# Reshaping a minibinder against a CdiI immunity protein

A histidine, the first of an adjacent pair on one helix, lay within the site addressed by this 93-residue minibinder. It belonged to the target, a CdiI immunity protein domain-containing protein from Gammaproteobacteria. All structures and effects described here came from a structural model and remain untested by experiment.

Target sequence: MTFKPYHYDHVNDLLRYYASSMARPDIIAILDNGISSERDAQVFCEFIPLLLDQRLVDEESGNDVPVENGSATIADLHHEAGSFVCDAGFEPVWDAMLSKL

Starting binder: PRRFRFEFPFDEDDDDDDEAYLEFRYEFLKRVFERLIRAIRIYRRLLRRFEDGDASEEEVRRALREVRRLFREFLYIFKRFYREVFRRARAAQ

A model of the two together, with the target as the first chain:
């Protein structure tokens, strides 16, 4: 199952952009083909926390995205990533990631 | 359509970014909490419908799973926020 863009088109675009920028074709393949193994789930779950510290820039203006809008975008991205993993049947892998600190 | 991209991660050593970073993390936490509250309301409504015979056990189970996932997410984001507040307080010594 592919990552569903219906909820947030910008979330899918951002996740693909970030994966591409970090030379992560494995993440791109997971987004395209869905999570089909525990290894895929682990790889994807390890990638997502890297996004939580990123600063967002509005491509049209070149300015930093206002904190309220940027935080909303990242919160949506994090939630949708969790749904993607859990709907694929790998909720324990997602839960294990959430338990790390 | 909205187009955002990742640039310039928050700098751990930049004191001028501390306020913006904490504000970002607080707003993030608040959004996650709001989603959790909404999911709890949905679950409670479905549980009542189930008791009245108007919803399936599977619908209730799915709603409860969503509440549990969002609660774990909330705790995770809260712990990350608290960790950063504590780290900054120690660095200010």
């Amino acid at each position: 199952m592919t990552f569903k863009p219906y909820h947030y088109d910008h979330v899918n675009d951002l996740l693909r952009y970030y994966a591409s920028s970090m030379a992560r074709p494995d993440i791109i393949a997971i987004l395209d083909n869905g999570i089909s193994s525990e290894r895929d789930a682990q790889v994807f779950c390890e990638f997502i926390p890297l996004l939580l510290d990123q600063r967002l820039v509005d491509e049209e203006s070149g300015n930093d995205v206002p904190v309220e809008n940027g935080s909303a975008t990242i919160a949506d991205l994090h939630h949708e990533a969790g749904s993607f993993v859990c709907d694929a049947g790998f909720e324990p892998v997602w839960d294990a990631m959430l338990s790390k600190l | 359509p909205r187009r955002f991209r990742f640039e310039f991660p928050f700098d751990e050593d930049d004191d001028d970014d501390d306020e913006a970073y904490l504000e970002f993390r607080y707003e993030f936490l608040k959004r996650v909490f709001e989603r959790l509250i909404r999911a709890i309301r949905i679950y409670r409504r479905l549980l009542r419908r189930f008791e009245d015979g108007d919803a399936s056990e599977e619908e209730v189970r799915r709603a409860l799973r969503e509440v549990r996932r969002l609660f774990r997410e909330f705790l995770y984001i809260f712990k990350r926020f608290y960790r950063e507040v504590f780290r900054r307080a120690r660095a200010a010594q």

The binder's first strand paired with target R55 and V57, while its two helices lay against the target's helical surface, including that histidine, H78. Each variant was built from and compared with the incumbent, the best design up to that point. All changes were made in the binder.

## F6L and R72K

Binder F6, in the strand, touched target Y18, L51, Q54, L56 and I74. R72, in the second helix, formed salt bridges with target E91 and D95. Replacing them with leucine and lysine increased predicted affinity, and both changes were carried forward.

L6 kept only target Y18 and Q54, and K72 retained the bridge to D95. These reduced contacts did not explain the gain, and neither change could be credited alone.

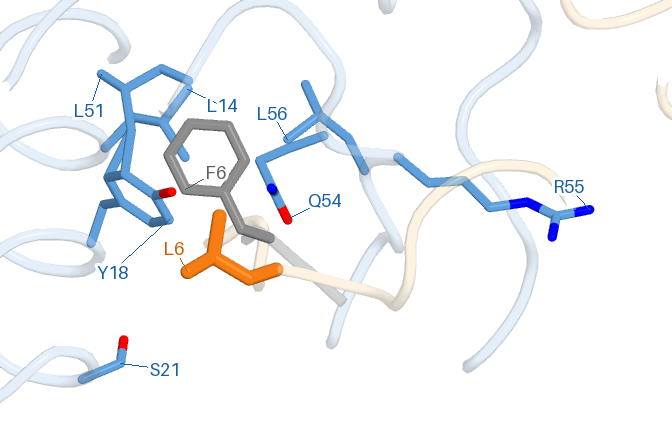
F6L near target Y18, L51, Q54 and L56, with the old side chain gray, the new one orange and target residues blue. These views use one predicted model apiece and draw its polar contacts as dashes; the discussion ignores those that don't recur across predictions.

## F4L, E27N and R35I

Binder F4 rested on target L56, D58 and V65. In the first helix, E27 touched target V67, while R35 paired with D76 and lay against H79. The variant ranked far worse and was discarded.

L4 lost target V65, N27 stayed on V67, and I35 only grazed D76. Binder Y76 gained target L52, but binder E73 lost its hydrogen bonds to target H78 and H79. The missing polar contacts plausibly contributed, although the three changes could not be separated.

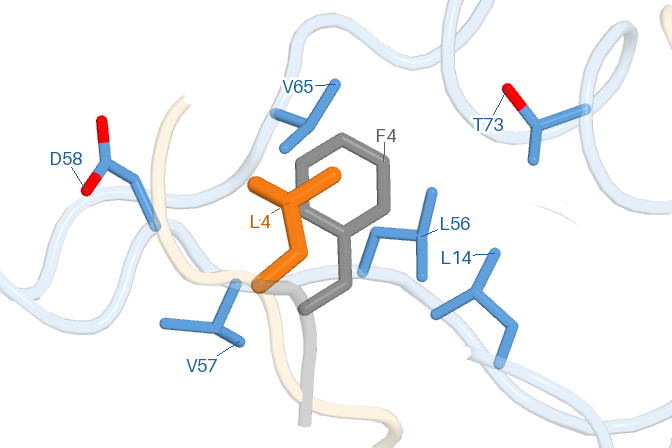
F4L beside target L56, D58 and V65.

## I42F

Binder I42, in the first helix, had no lasting contact with the target. Phenylalanine left predicted affinity essentially unchanged, so the incumbent stood. The larger side chain did not engage the target either.

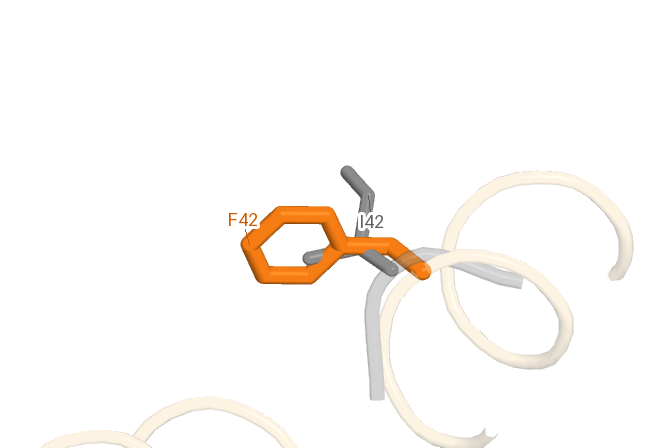
I42F, with no target residue near enough to draw.

## R35S

Here binder R35, which bridged to target D76 and touched H79, was changed alone. The predicted effect was negative, and arginine stayed.

Serine made no stable target contact, and binder E73 again lost its hydrogen bond to target H78. Like isoleucine earlier, serine lacked both the reach and the charge to pair with D76, suggesting that this position benefited from a long, positive side chain.

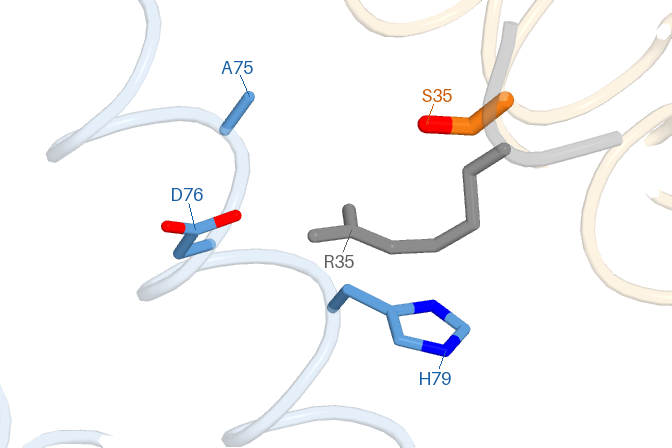
R35S near target A75, D76 and H79.

## R69P and E73L

In the second helix, binder R69 touched target C86 and E91, and E73 hydrogen-bonded to target H78 and H79. Predicted affinity decreased sharply with this pair, which was dropped.

The model could no longer place the binder reliably. Proline lacks the backbone NH that a helix uses for hydrogen bonding, and a leucine side chain cannot hydrogen-bond to histidine. Either could have been responsible.

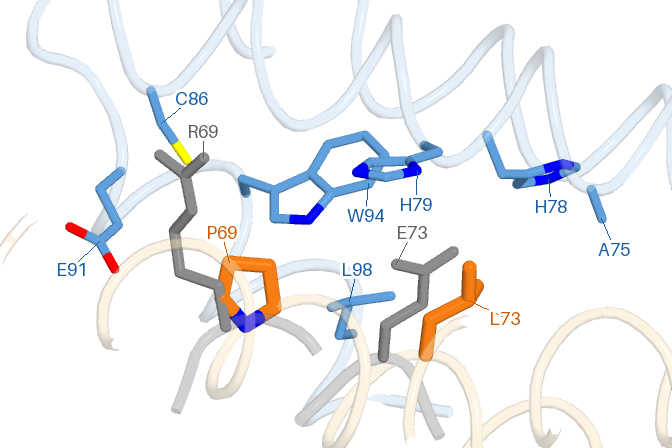
R69P and E73L near target H78, H79, C86 and E91.

## R69D, L70F and E73R

This variant reversed the charges of binder R69, beside target C86 and E91, and E73, the partner of target H78 and H79. It also enlarged L70, which touched H79. It ranked far below the incumbent and was set aside.

No dependable binding arrangement emerged. Aspartate might have been repelled by target E91, and arginine could not take over glutamate's role as a hydrogen-bond acceptor, but both explanations remained conjecture.

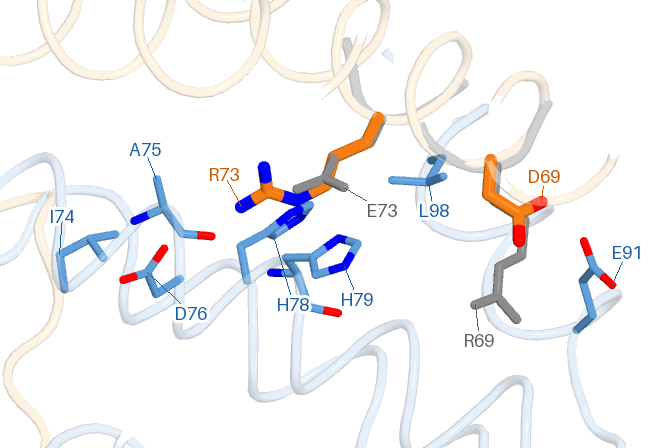
R69D and E73R near target H78, H79 and E91, with the variant superimposed on the earlier design's pose.

## Y76L

Binder Y76, in the second helix, lay against target H78, M97, L98 and L101. Leucine had a strongly negative predicted effect, so tyrosine was retained.

The binder's position became uncertain after this single change. Hydrophobicity alone was evidently insufficient, and the patch probably needed the reach or broad face of the aromatic ring.

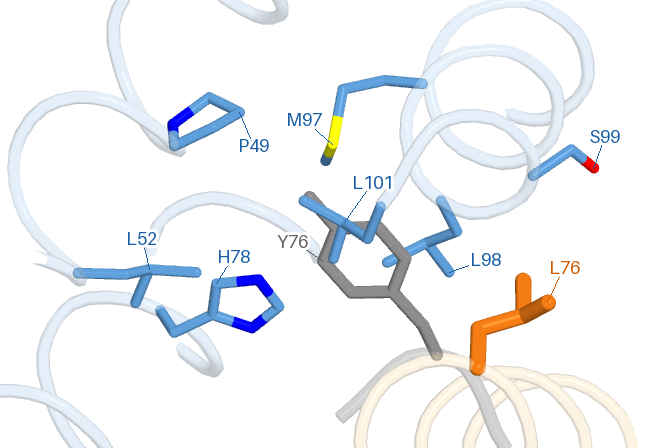
Y76L among target H78, M97, L98 and L101.

## L6F and E73P

Binder L6, touching target Y18 and Q54, reverted to phenylalanine, while proline replaced E73, which hydrogen-bonded to target H78 and H79. The combination ranked far worse and was not kept.

The complex could not be modelled with confidence. Because phenylalanine had been accommodated in the starting design, suspicion fell mainly on proline, which removed the carboxylate and probably disturbed the helix.

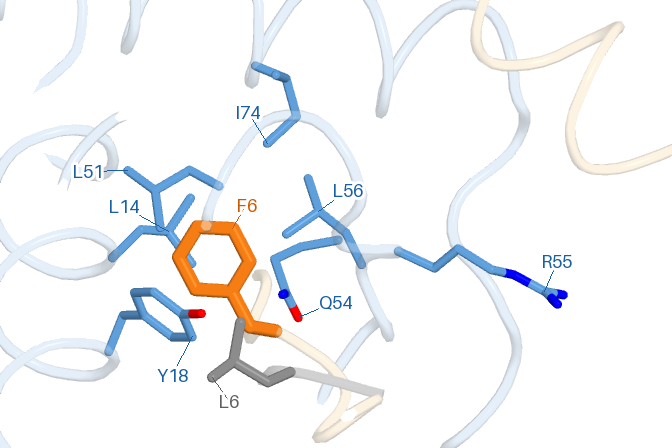
L6F near target Y18, L51, Q54 and I74.

## R5M

Binder R5 touched target Y17, V57 and E59, and its backbone hydrogen-bonded to V57. With methionine, the design ranked about the same, and the incumbent remained.

M5 preserved the backbone pairing and the contacts with target Y17 and E59. A long, flexible side chain apparently served here with or without a charge.

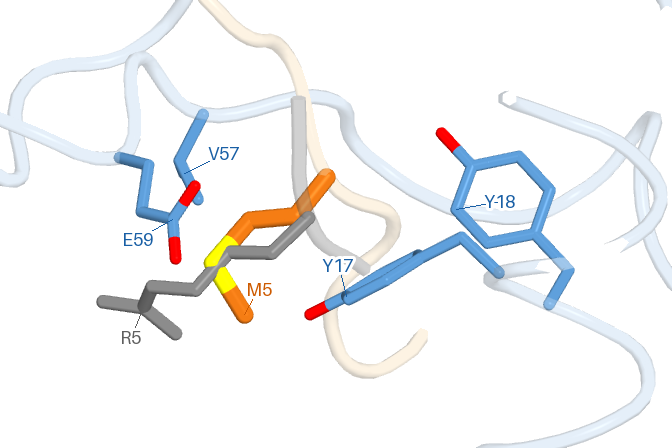
R5M beside target Y17, V57 and E59.

## R3F, F4Y and R80S

Binder R3, just before the strand, made a backbone hydrogen bond with target E59, and F4 touched target L56, D58 and V65. R80, in the second helix, touched target L52 and L101 and bridged to D53. Predicted affinity increased, making this variant the incumbent.

F3 kept the backbone bond and added target D13, L14 and Y17. Y4 touched target L56, V65, N69 and T73, with a hydrogen bond to Y18 involving the backbone. S80 gave up the salt bridge but hydrogen-bonded to the backbone of target L101.

Elsewhere, binder L6 reached target M22, K72 bridged to E91, and E73 gained L98 while losing its bond to H79. Binder Y76 lost target H78 and M97. Broader aromatic packing near the strand was a plausible source of the gain, though no change was isolated.

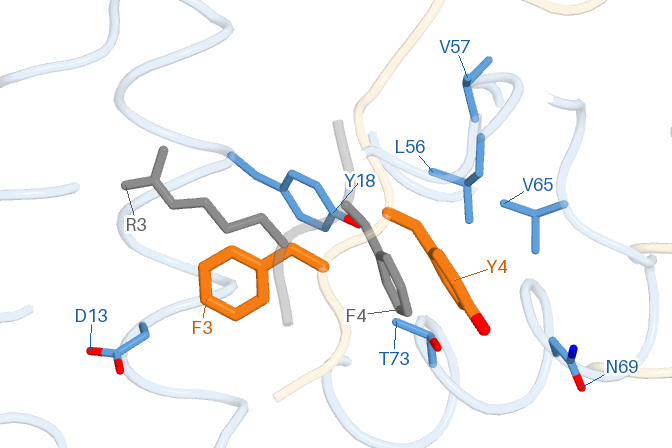
R3F and F4Y near target D13, Y18, L56, V65, N69 and T73.

## I42F

The change at binder I42, which still had no lasting target contact, was repeated on the new incumbent. This time the variant ranked better, and F42 was carried forward.

Phenylalanine again stayed clear of the target, so the contacts offered no explanation. An effect on the binder's own packing was possible, but the earlier neutral result argued against a general rule.

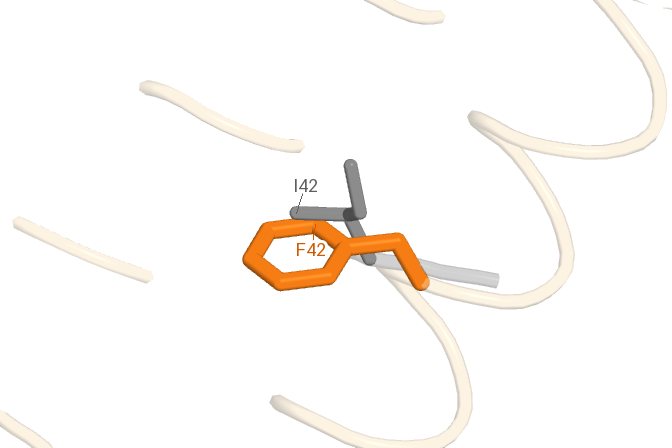
I42F, with no target residue within drawing range.

## F24A, R31W and R83M

In the first helix, binder F24 touched target L52, G70, S71 and I74, and R31 touched A72 and A75. R83, in the second helix, hydrogen-bonded to the backbone of target L101. Together the changes greatly decreased predicted affinity and were rejected.

The model found no convincing placement. Alanine may have left a cavity, tryptophan may have crowded the target helix, and methionine could not supply arginine's hydrogen bond. Their separate costs were unknown.

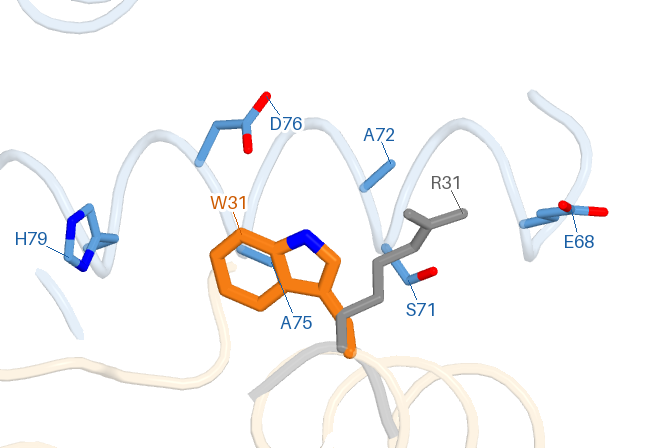
R31W near target S71, A72, A75 and D76, with the variant overlaid on the earlier design's pose.

## E73L

Binder E73, which hydrogen-bonded to target H78 and touched both H78 and L98, was now changed alone. Leucine ranked far worse, and glutamate stayed.

L73 still touched target H78 but lost the hydrogen bond and L98. Binder R31 and R35 shifted their contacts, while F3 lost target Y17 and Y4 lost L56. The glutamate's bond therefore probably helped position the whole binder, a reading consistent with the variants carrying arginine or proline here.

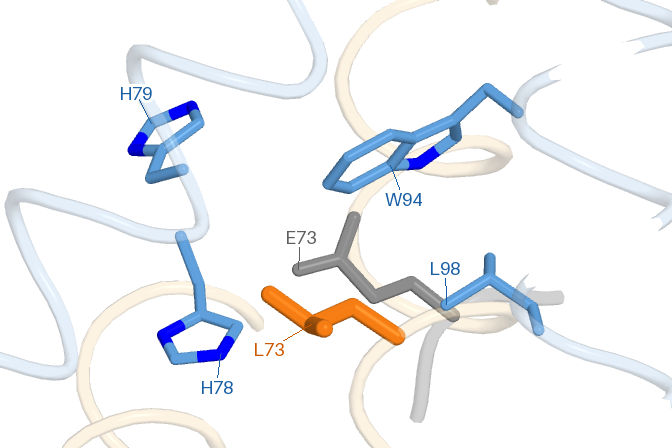
E73L near target H78, H79, W94 and L98.

## E7S, E27F and E66R

Binder E7 paired through its backbone with target R55 and touched R55 and V57. E27 touched target V67, and E66, in the second helix, only brushed H79. The predicted effect was positive, and all three changes entered the incumbent.

S7 kept the backbone pairing and contact with target R55, F27 lay against E68, and R66 remained marginal to H79. Binder Y4 regained target D58, and R31 formed a salt bridge with D76. Removing three negative charges may have suited this acidic target, but the individual contributions were unresolved.

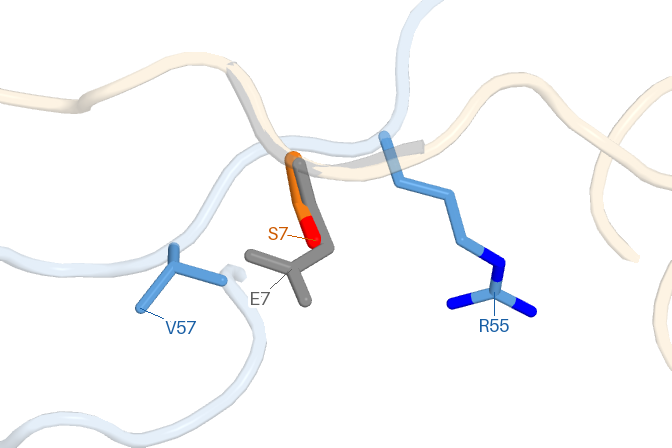
E7S beside target R55 and V57.

## D54E

Binder D54 sat in a loop without persistent target contacts. Glutamate made no appreciable difference to the ranking and was not adopted. It kept the charge and remained off the interface, although binder Y4 lost contact with target D58.

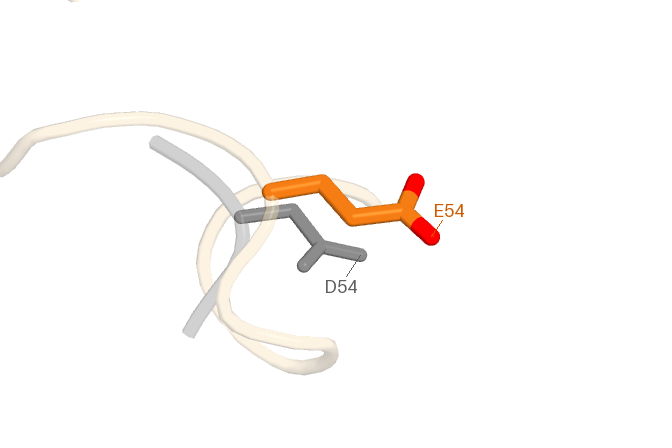
D54E, with no target residue close enough to show.

## P1G, D54E and E73L

Binder P1 touched target H10, D54 was off the interface, and E73 hydrogen-bonded to target H78 and touched L98. Predicted affinity fell steeply, leaving the incumbent in place.

G1 and E54 made no lasting target contacts, and L73 touched target H78 without a hydrogen bond. Binder Y4 lost target D58 and R35 lost H79. New salt bridges, from binder K30 to target E68 and binder R68 to target E91, did not compensate, nor did binder L70 touching target H79. Given the earlier single changes, E73L was the likeliest cause.

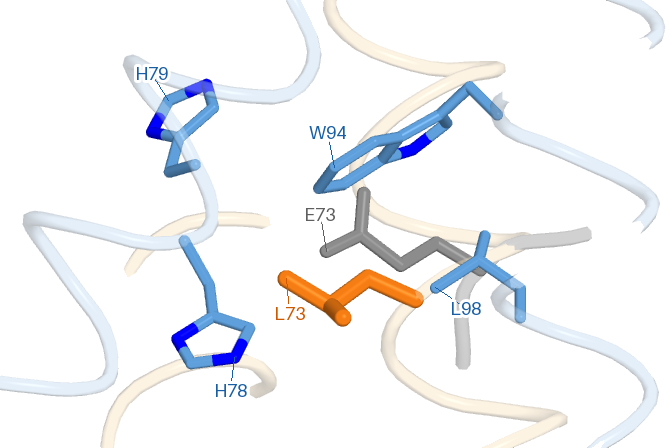
E73L beside target H78, H79 and L98.

## The final design

The best design came from the E7S, E27F and E66R variant and also carried R3F, F4Y, F6L, I42F, R72K and R80S. It ranked far better than the start, with a confidently predicted interface.

Final binder: PRFYRLSFPFDEDDDDDDEAYLEFRYFFLKRVFERLIRAIRFYRRLLRRFEDGDASEEEVRRALRRVRRLFKEFLYIFKSFYREVFRRARAAQ

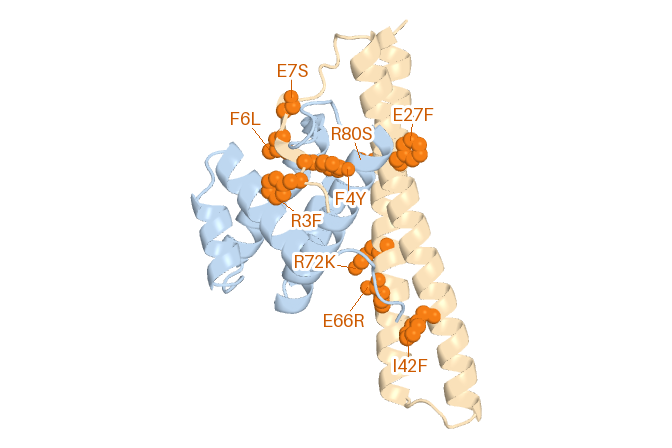
The final complex, with the target pale blue, the binder pale orange and side chains differing from the start shown as orange spheres.

## What the target wanted from a binder

The predictions most clearly favored three binder side chains, each tested alone: glutamate at 73 to hydrogen-bond with target H78, tyrosine at 76 against the patch around target L98, and arginine at 35 to pair with target D76.

The best model also retained backbone pairing with target R55, V57 and E59, aromatics at binder positions 3 and 4, and binder F24 and F28 over target L52 and I74. Binder R31 and K72 met target carboxylates, while S80 and R83 bonded to the backbone of target L101. These features had less direct support. Binder positions 5 and 54 tolerated the replacements tried, and the benefit of F42 depended on the background.

The predictions argued against leucine at binder positions 73 or 76 and serine at 35. Proline within the second helix, charge reversal at 69 and 73, and alanine at 24 also warranted caution, although each was tested only alongside other changes.